An arginine juts from the edge of a largely hydrophobic, helical surface on Prp, the ribosomal processing cysteine protease of Candidatus Mycoplasma haemohominis. That surface is the target of a 66-residue minibinder with three helices. The structures here are models, and every verdict on binding comes from computation rather than experiment.

Target sequence: MIQIVARKDFLSVSGHAYAGTKGNDLVCAAVSVLVTGAAELWKNREEVFITKTVEKNKNLKKDANNEKNNLLREEKFTFLFRFRDSNLPLDLEYEYAFLRRYLRLVASQYPNNVSYSE

Starting binder: SPAMRFYRAQAKVLIKNIGLLKKVIEFLKKIIAGDDDDDDDDEDDEIKAEAKEALKLFEKLLKENQ

Predicted structure:
Amino acid sequence: MIQIVARKDFLSVSGHAYAGTKGNDLVCAAVSVLVTGAAELWKNREEVFITKTVEKNKNLKKDANNEKNNLLREEKFTFLFRFRDSNLPLDLEYEYAFLRRYLRLVASQYPNNVSYSE
Amino acid sequence: SPAMRFYRAQAKVLIKNIGLLKKVIEFLKKIIAGDDDDDDDDEDDEIKAEAKEALKLFEKLLKENQ
Repeated sequence: MIQIVARKDFLSVSGHAYAGTKGNDLVCAAVSVLVTGAAELWKNREEVFITKTVEKNKNLKKDANNEKNNLLREEKFTFLFRFRDSNLPLDLEYEYAFLRRYLRLVASQYPNNVSYSE
Repeated sequence: SPAMRFYRAQAKVLIKNIGLLKKVIEFLKKIIAGDDDDDDDDEDDEIKAEAKEALKLFEKLLKENQ
């Protein structure tokens, strides 16, 4: 499940990645390129602060029986874009509006995998 | 154009990960081929037009880097 929160002063994209998860790799690819592309586009903008966090946990290191998916790893990622103030320069405002529109489209087409809120 | 600046930034990311690039191309094709006659046609049309431009850029990128 990927969670998107888009406010005037920040954009938060977070989710869980499980080893061996299938069937949603196109959705993950779409969100990933949208977020990492935004990070690349805004990397030199002083109005934007970008934070990326990834937490790795080993929940089941050893499995007793034939459930030897022995390393079920839960990875939580968060991309946080903070805007210095809510009155964005016009070009940044247009870029952020475009990103929100695209993320909203992805969430609307894949509601079981992605949530979007403002 | 904000859309084109955004897609060029995405291209910089995607050239480093051809597997991701292929998946994004497939995703864009699904967006373009979507059969959506919903009430909010203006937003969908604009997104489809932008997706077609992005697809041209990314397919060229894929061809040049394989």

Each variant carries one mutation and is compared with the incumbent, the best design so far.

## Methionine at 27

Q: Phe27, on the binder's second helix, rests against the target's Ala30, Val106 and Tyr110. What does F27M do?

A: Computed binding goes down sharply, and the starting design stays. The variant yields no reliable pose, so its contacts cannot be read. Methionine is hydrophobic too, but a flexible chain may be a poor substitute for a broad, rigid ring.

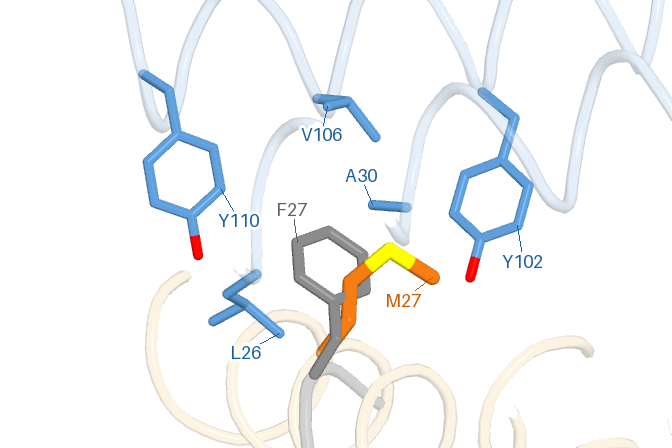
F27M near target Ala30, Val106 and Tyr110, with the old side chain in gray, the new one in orange and target residues in blue. In every panel, a dashed line is a polar contact in that particular model; only those that persist from model to model count as bonds in the text.

## Threonine at 31

Q: Further along that helix, binder Ile31 only grazes the target's Leu105 and Gln109. How does I31T fare?

A: It is predicted to stabilize the complex and becomes the incumbent. Thr31 just brushes Gln109, so the contacts do not explain the gain. A small polar residue may simply suit this edge better than a hydrophobic one with little to cover.

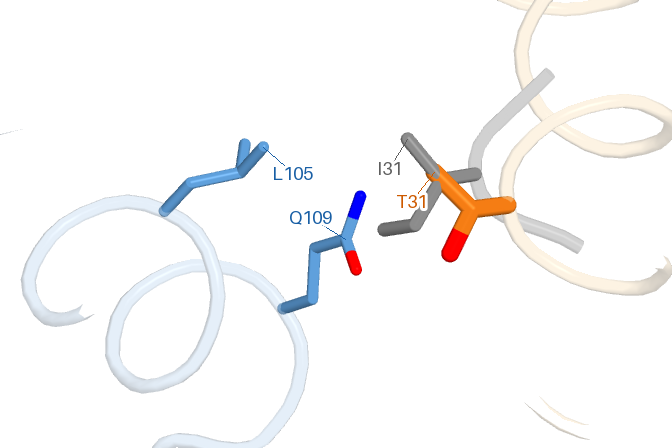
I31T beside target Leu105 and Gln109.

## Tyrosine at 2

Q: Pro2, at the start of the binder's first helix, touches target Tyr94, Glu95 and Phe98. What follows from P2Y?

A: Computed binding goes up, and Tyr2 is carried forward with Thr31. It meets the same target residues, while binder Arg5 loses its packing against Glu95. The larger ring plausibly covers this partly aromatic patch more fully.

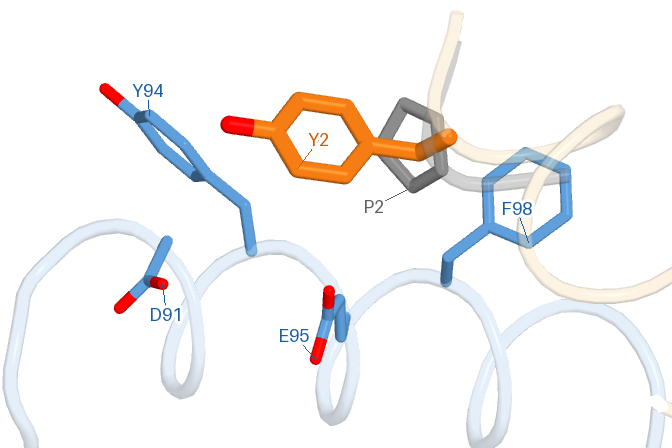
P2Y with target Asp91, Tyr94, Glu95 and Phe98.

## Arginine at 30

Q: Binder Lys30, on the second helix, leans on target Leu26. K30R keeps the positive charge, but does the prediction change?

A: Yes, computed binding goes down, so Lys30 stays. Arg30 still touches Leu26, and the differences lie elsewhere. Binder Glu50 loses its salt bridge to target Arg101, and Tyr2 and Lys23 lose some packing, although Phe6 and Glu43 gain contacts. These scattered shifts offer no clear cause.

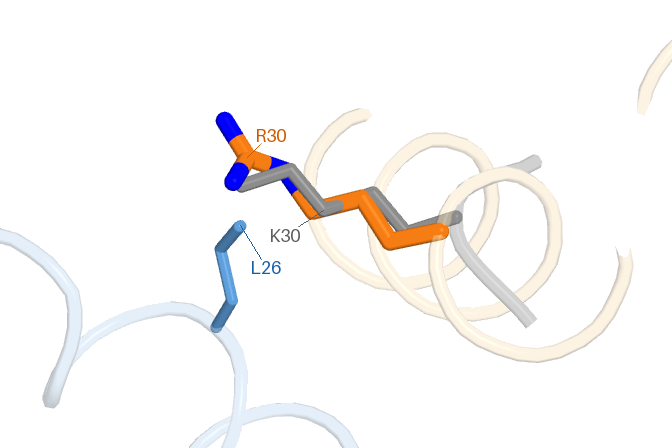
K30R next to target Leu26.

## Lysine at 26

Q: Glu26 of the binder also lies against Leu26 of the target. What happens when E26K reverses its charge?

A: Computed binding holds about level, and the incumbent stands. Lys26 keeps the contact. A leucine has no charge to pair with, so the sign of its neighbor probably matters little.

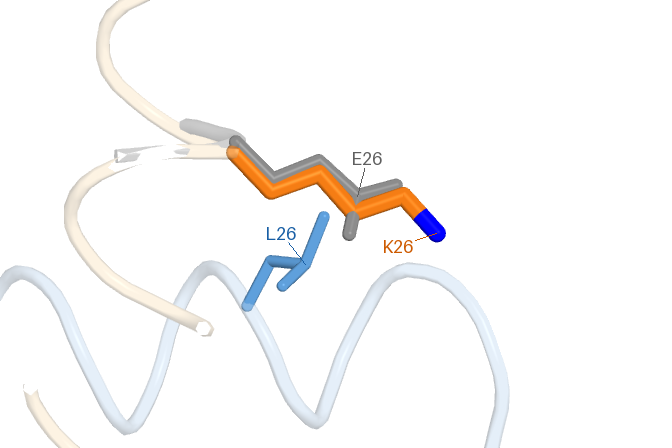
E26K against target Leu26.

## Leucine at 46

Q: On the binder's third helix, Glu46 forms a salt bridge with target Arg101, the arginine at the site's edge. What is the effect of E46L?

A: The predicted stability of the complex is essentially unchanged, and Glu46 is kept. Leu46 lies against Arg101 without a charge pair. Exposed salt bridges often contribute little because water competes for both partners, and binder Glu50 also pairs with this arginine.

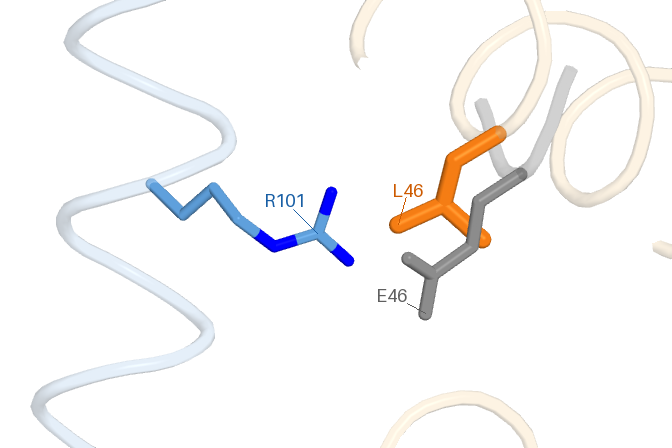
E46L beside target Arg101.

## Methionine at 20

Q: Leu20, early in the binder's second helix, sits against target Ala29. Where does L20M lead?

A: The mutation is predicted to destabilize the complex severely and is dropped. Met20 touches Ala29 and also reaches target Val33, so lost contacts are not the explanation. Branched leucine may fit this spot, or support the binder's own fold, better than a long, flexible chain.

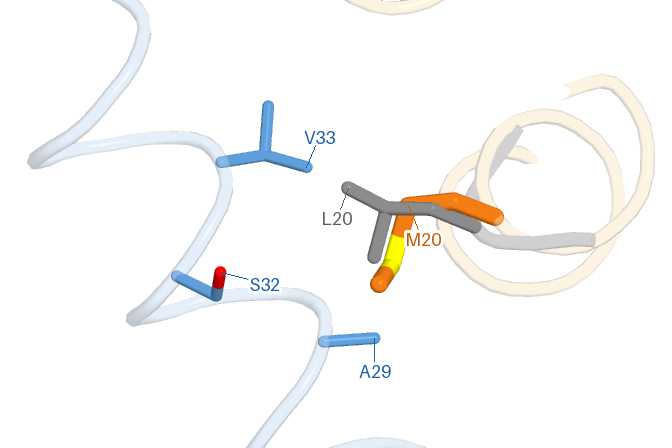
L20M near target Ala29, Ser32 and Val33.

## Valine at 46

Q: Binder Glu46 still has its salt bridge to target Arg101. How does E46V compare?

A: Down goes computed binding, leaving the incumbent in place. Val46 hardly reaches Arg101, and far away binder Tyr2 loses contact with target Phe98. Leucine was tolerated without the charge, so valine's shortness or its weak preference for helices is a likelier cause.

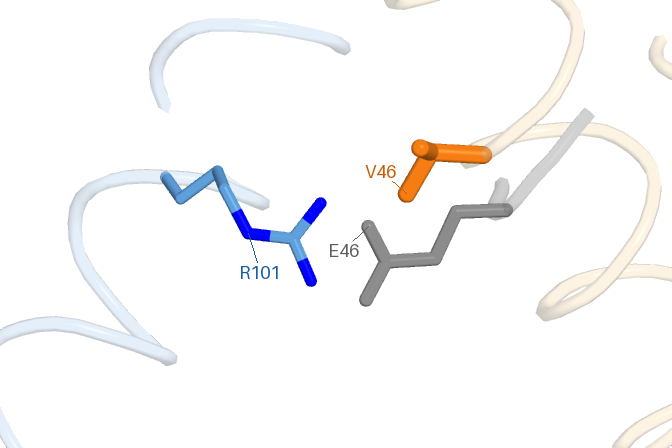
E46V beside target Arg101.

## Valine at 26

Q: What does E26V do to the binder glutamate that rests on target Leu26?

A: Computed binding hardly moves, and Glu26 remains. Val26 also touches the leucine. With acidic, basic and hydrophobic residues performing alike, this position appears to be peripheral.

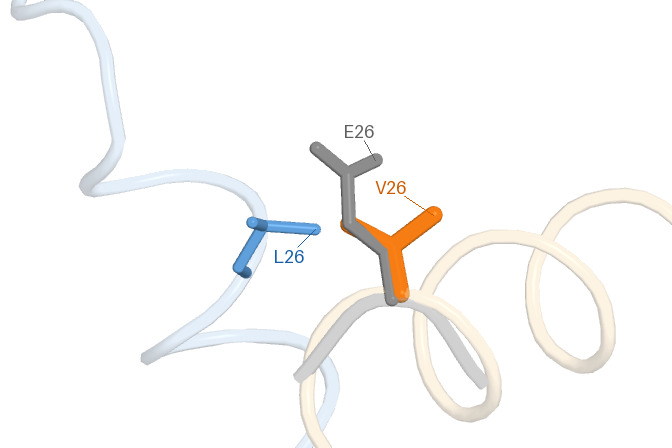
E26V against target Leu26.

## Leucine at 6

Q: Phe6, on the binder's first helix, nestles among target Ala38, Leu41, Glu95, Phe98 and Leu99. What comes of F6L?

A: Leucine is predicted to destabilize the complex, so Phe6 stays. Leu6 keeps Ala38 and Phe98 but no longer reaches Leu41, Glu95 or Leu99, and contacts shift along the rest of the binder. The smaller side chain probably leaves this mostly hydrophobic pocket underfilled.

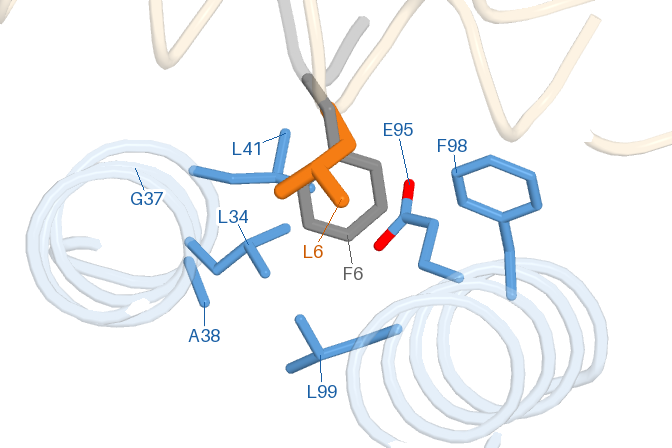
F6L among target Ala38, Leu41, Glu95, Phe98 and Leu99.

## Tryptophan at 27

Q: In the incumbent, binder Phe27 touches target Leu26, Ala30 and Tyr110. What does F27W bring?

A: Computed binding goes up, and Trp27 joins Tyr2 and Thr31 in a new incumbent. It keeps Ala30, exchanges Leu26 and Tyr110 for Leu34 and Val106, and hydrogen-bonds to target Gln109. Binder Thr31 now hydrogen-bonds to Gln109 too, while Lys23 loses a salt bridge to target Asp25. Tryptophan likely suits a hydrophobic hollow with a polar rim, since it offers both a wide ring and an NH donor.

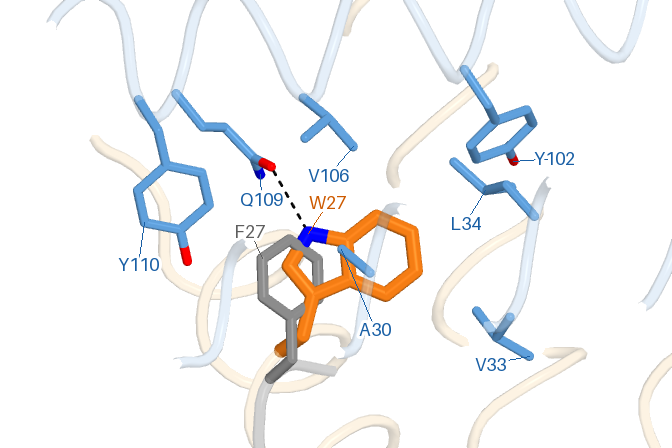
F27W with target Ala30, Leu34, Val106, Gln109 and Tyr110.

## Leucine at 27

Q: Binder Trp27 now contacts target Ala30, Leu34 and Val106 and hydrogen-bonds to Gln109. How does W27L turn out?

A: Computed binding goes down steeply, and Trp27 is retained. Leu27 touches only Ala30, and binder Val24 loses touch with target Ala29. Together with the methionine result, this suggests that hydrophobicity alone is not enough and that the hollow calls for a large aromatic ring.

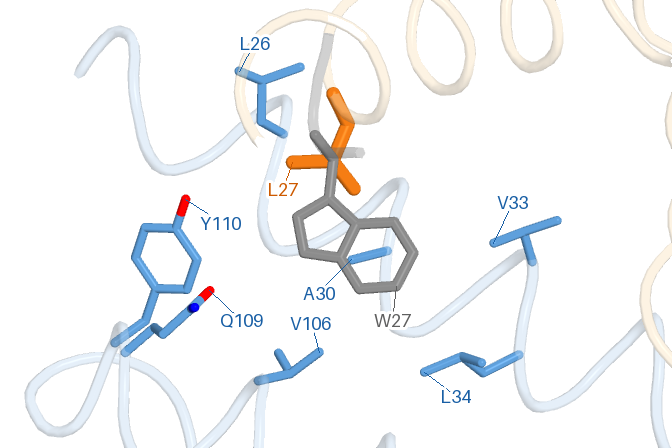
W27L with target Ala30, Leu34, Val106 and Gln109.

## Methionine at 50

Q: Glu50, on the binder's third helix, forms a salt bridge with target Arg101 and both touches and hydrogen-bonds to Tyr102. What is the result of E50M?

A: The variant is predicted to destabilize the complex and is set aside. Met50 gives up those interactions and lies against target Phe98. Binder Tyr7 gains contact with Phe98 and Tyr102, and Lys23 regains its salt bridge to Asp25. Apparently this does not replace a carboxylate that serves the arginine and the tyrosine at once.

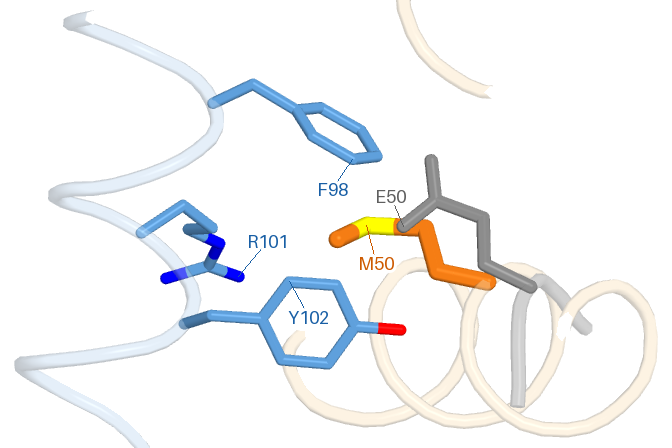
E50M near target Phe98, Arg101 and Tyr102.

## Isoleucine at 46

Q: What if E46I replaces the binder glutamate paired with target Arg101?

A: Computed binding stays about where it was, and Glu46 is kept. Ile46 only skims Arg101, much as valine did, so neither that faint contact nor the branching the two share explains valine's loss. Size or the distant shift at Tyr2 might, though the incumbent has also changed since then.

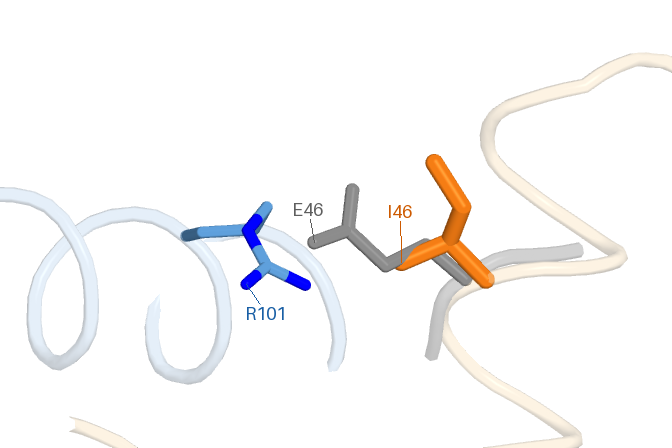
E46I beside target Arg101.

## Asparagine at 23

Q: Lys23, on the binder's second helix, lies along target Leu26 and Ala29. Does K23N make a difference?

A: It is predicted neither to stabilize nor to destabilize the complex appreciably, so Lys23 stays. Asn23 keeps Leu26 and loses Ala29. The lysine has no salt bridge to target Asp25 in this incumbent, which may be why its charge is dispensable.

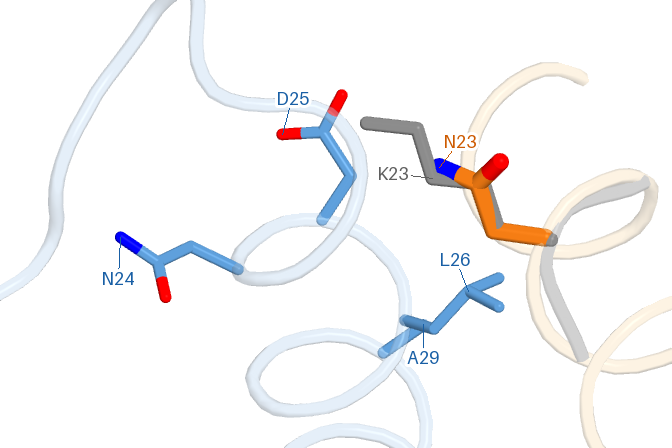
K23N near target Asn24, Asp25, Leu26 and Ala29.

## Arginine at 30, with Trp27 present

Q: Binder Lys30 now makes no consistent contact with the target. What does K30R do in this setting?

A: Computed binding is about the same, and the incumbent is unchanged. Arg30 reaches target Leu26, while binder Ile47 loses contact with target Arg101. The same mutation was unfavorable before Trp27 arrived, so its effect may depend on its surroundings, but it helps in neither case.

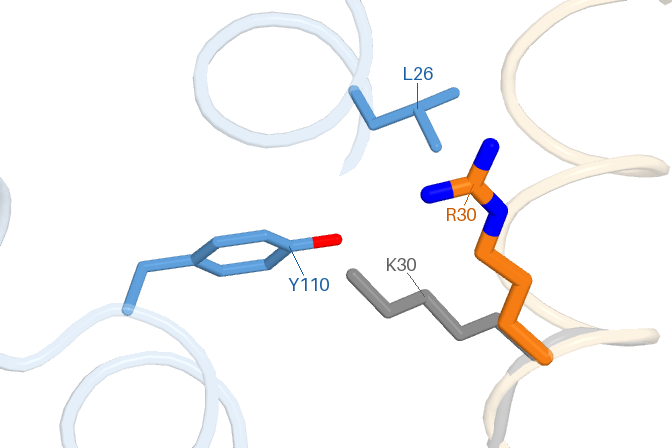
K30R with target Leu26 and Tyr110.

## What the target wants

The best design overall carries I31T, P2Y and F27W. Its computed binding is far above that of the start, and its interface is modelled with confidence.

Final binder: SYAMRFYRAQAKVLIKNIGLLKKVIEWLKKTIAGDDDDDDDDEDDEIKAEAKEALKLFEKLLKENQ

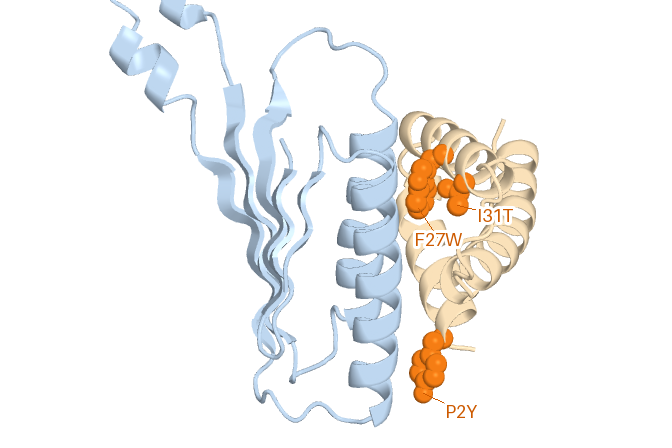
The whole final complex, with the target in pale blue, the binder in pale orange and the side chains that differ from the start as orange spheres.

The predictions favor aromatic anchors on the binder's first two helices. Position 27 does best with tryptophan, which lies against target Ala30, Leu34 and Val106 and hydrogen-bonds to Gln109. Phenylalanine at 6 fills the pocket around target Ala38, Leu41, Phe98 and Leu99, and tyrosine at 2 covers target Asp91, Tyr94 and Glu95. Between the anchors, leucine is preferred at 20, against target Ala29.

At the rim, the predictions favor polar partners: threonine at binder position 31 for target Gln109, and glutamate at 50 for target Arg101 and Tyr102. Binder positions 23, 26 and 46 look more permissive, although valine at 46 is disfavored and arginine at 30 offers no gain. The changes to avoid most, by these predictions, are leucine or methionine at 27 and methionine at 20, followed by a smaller side chain at 6 or the loss of the carboxylate at 50.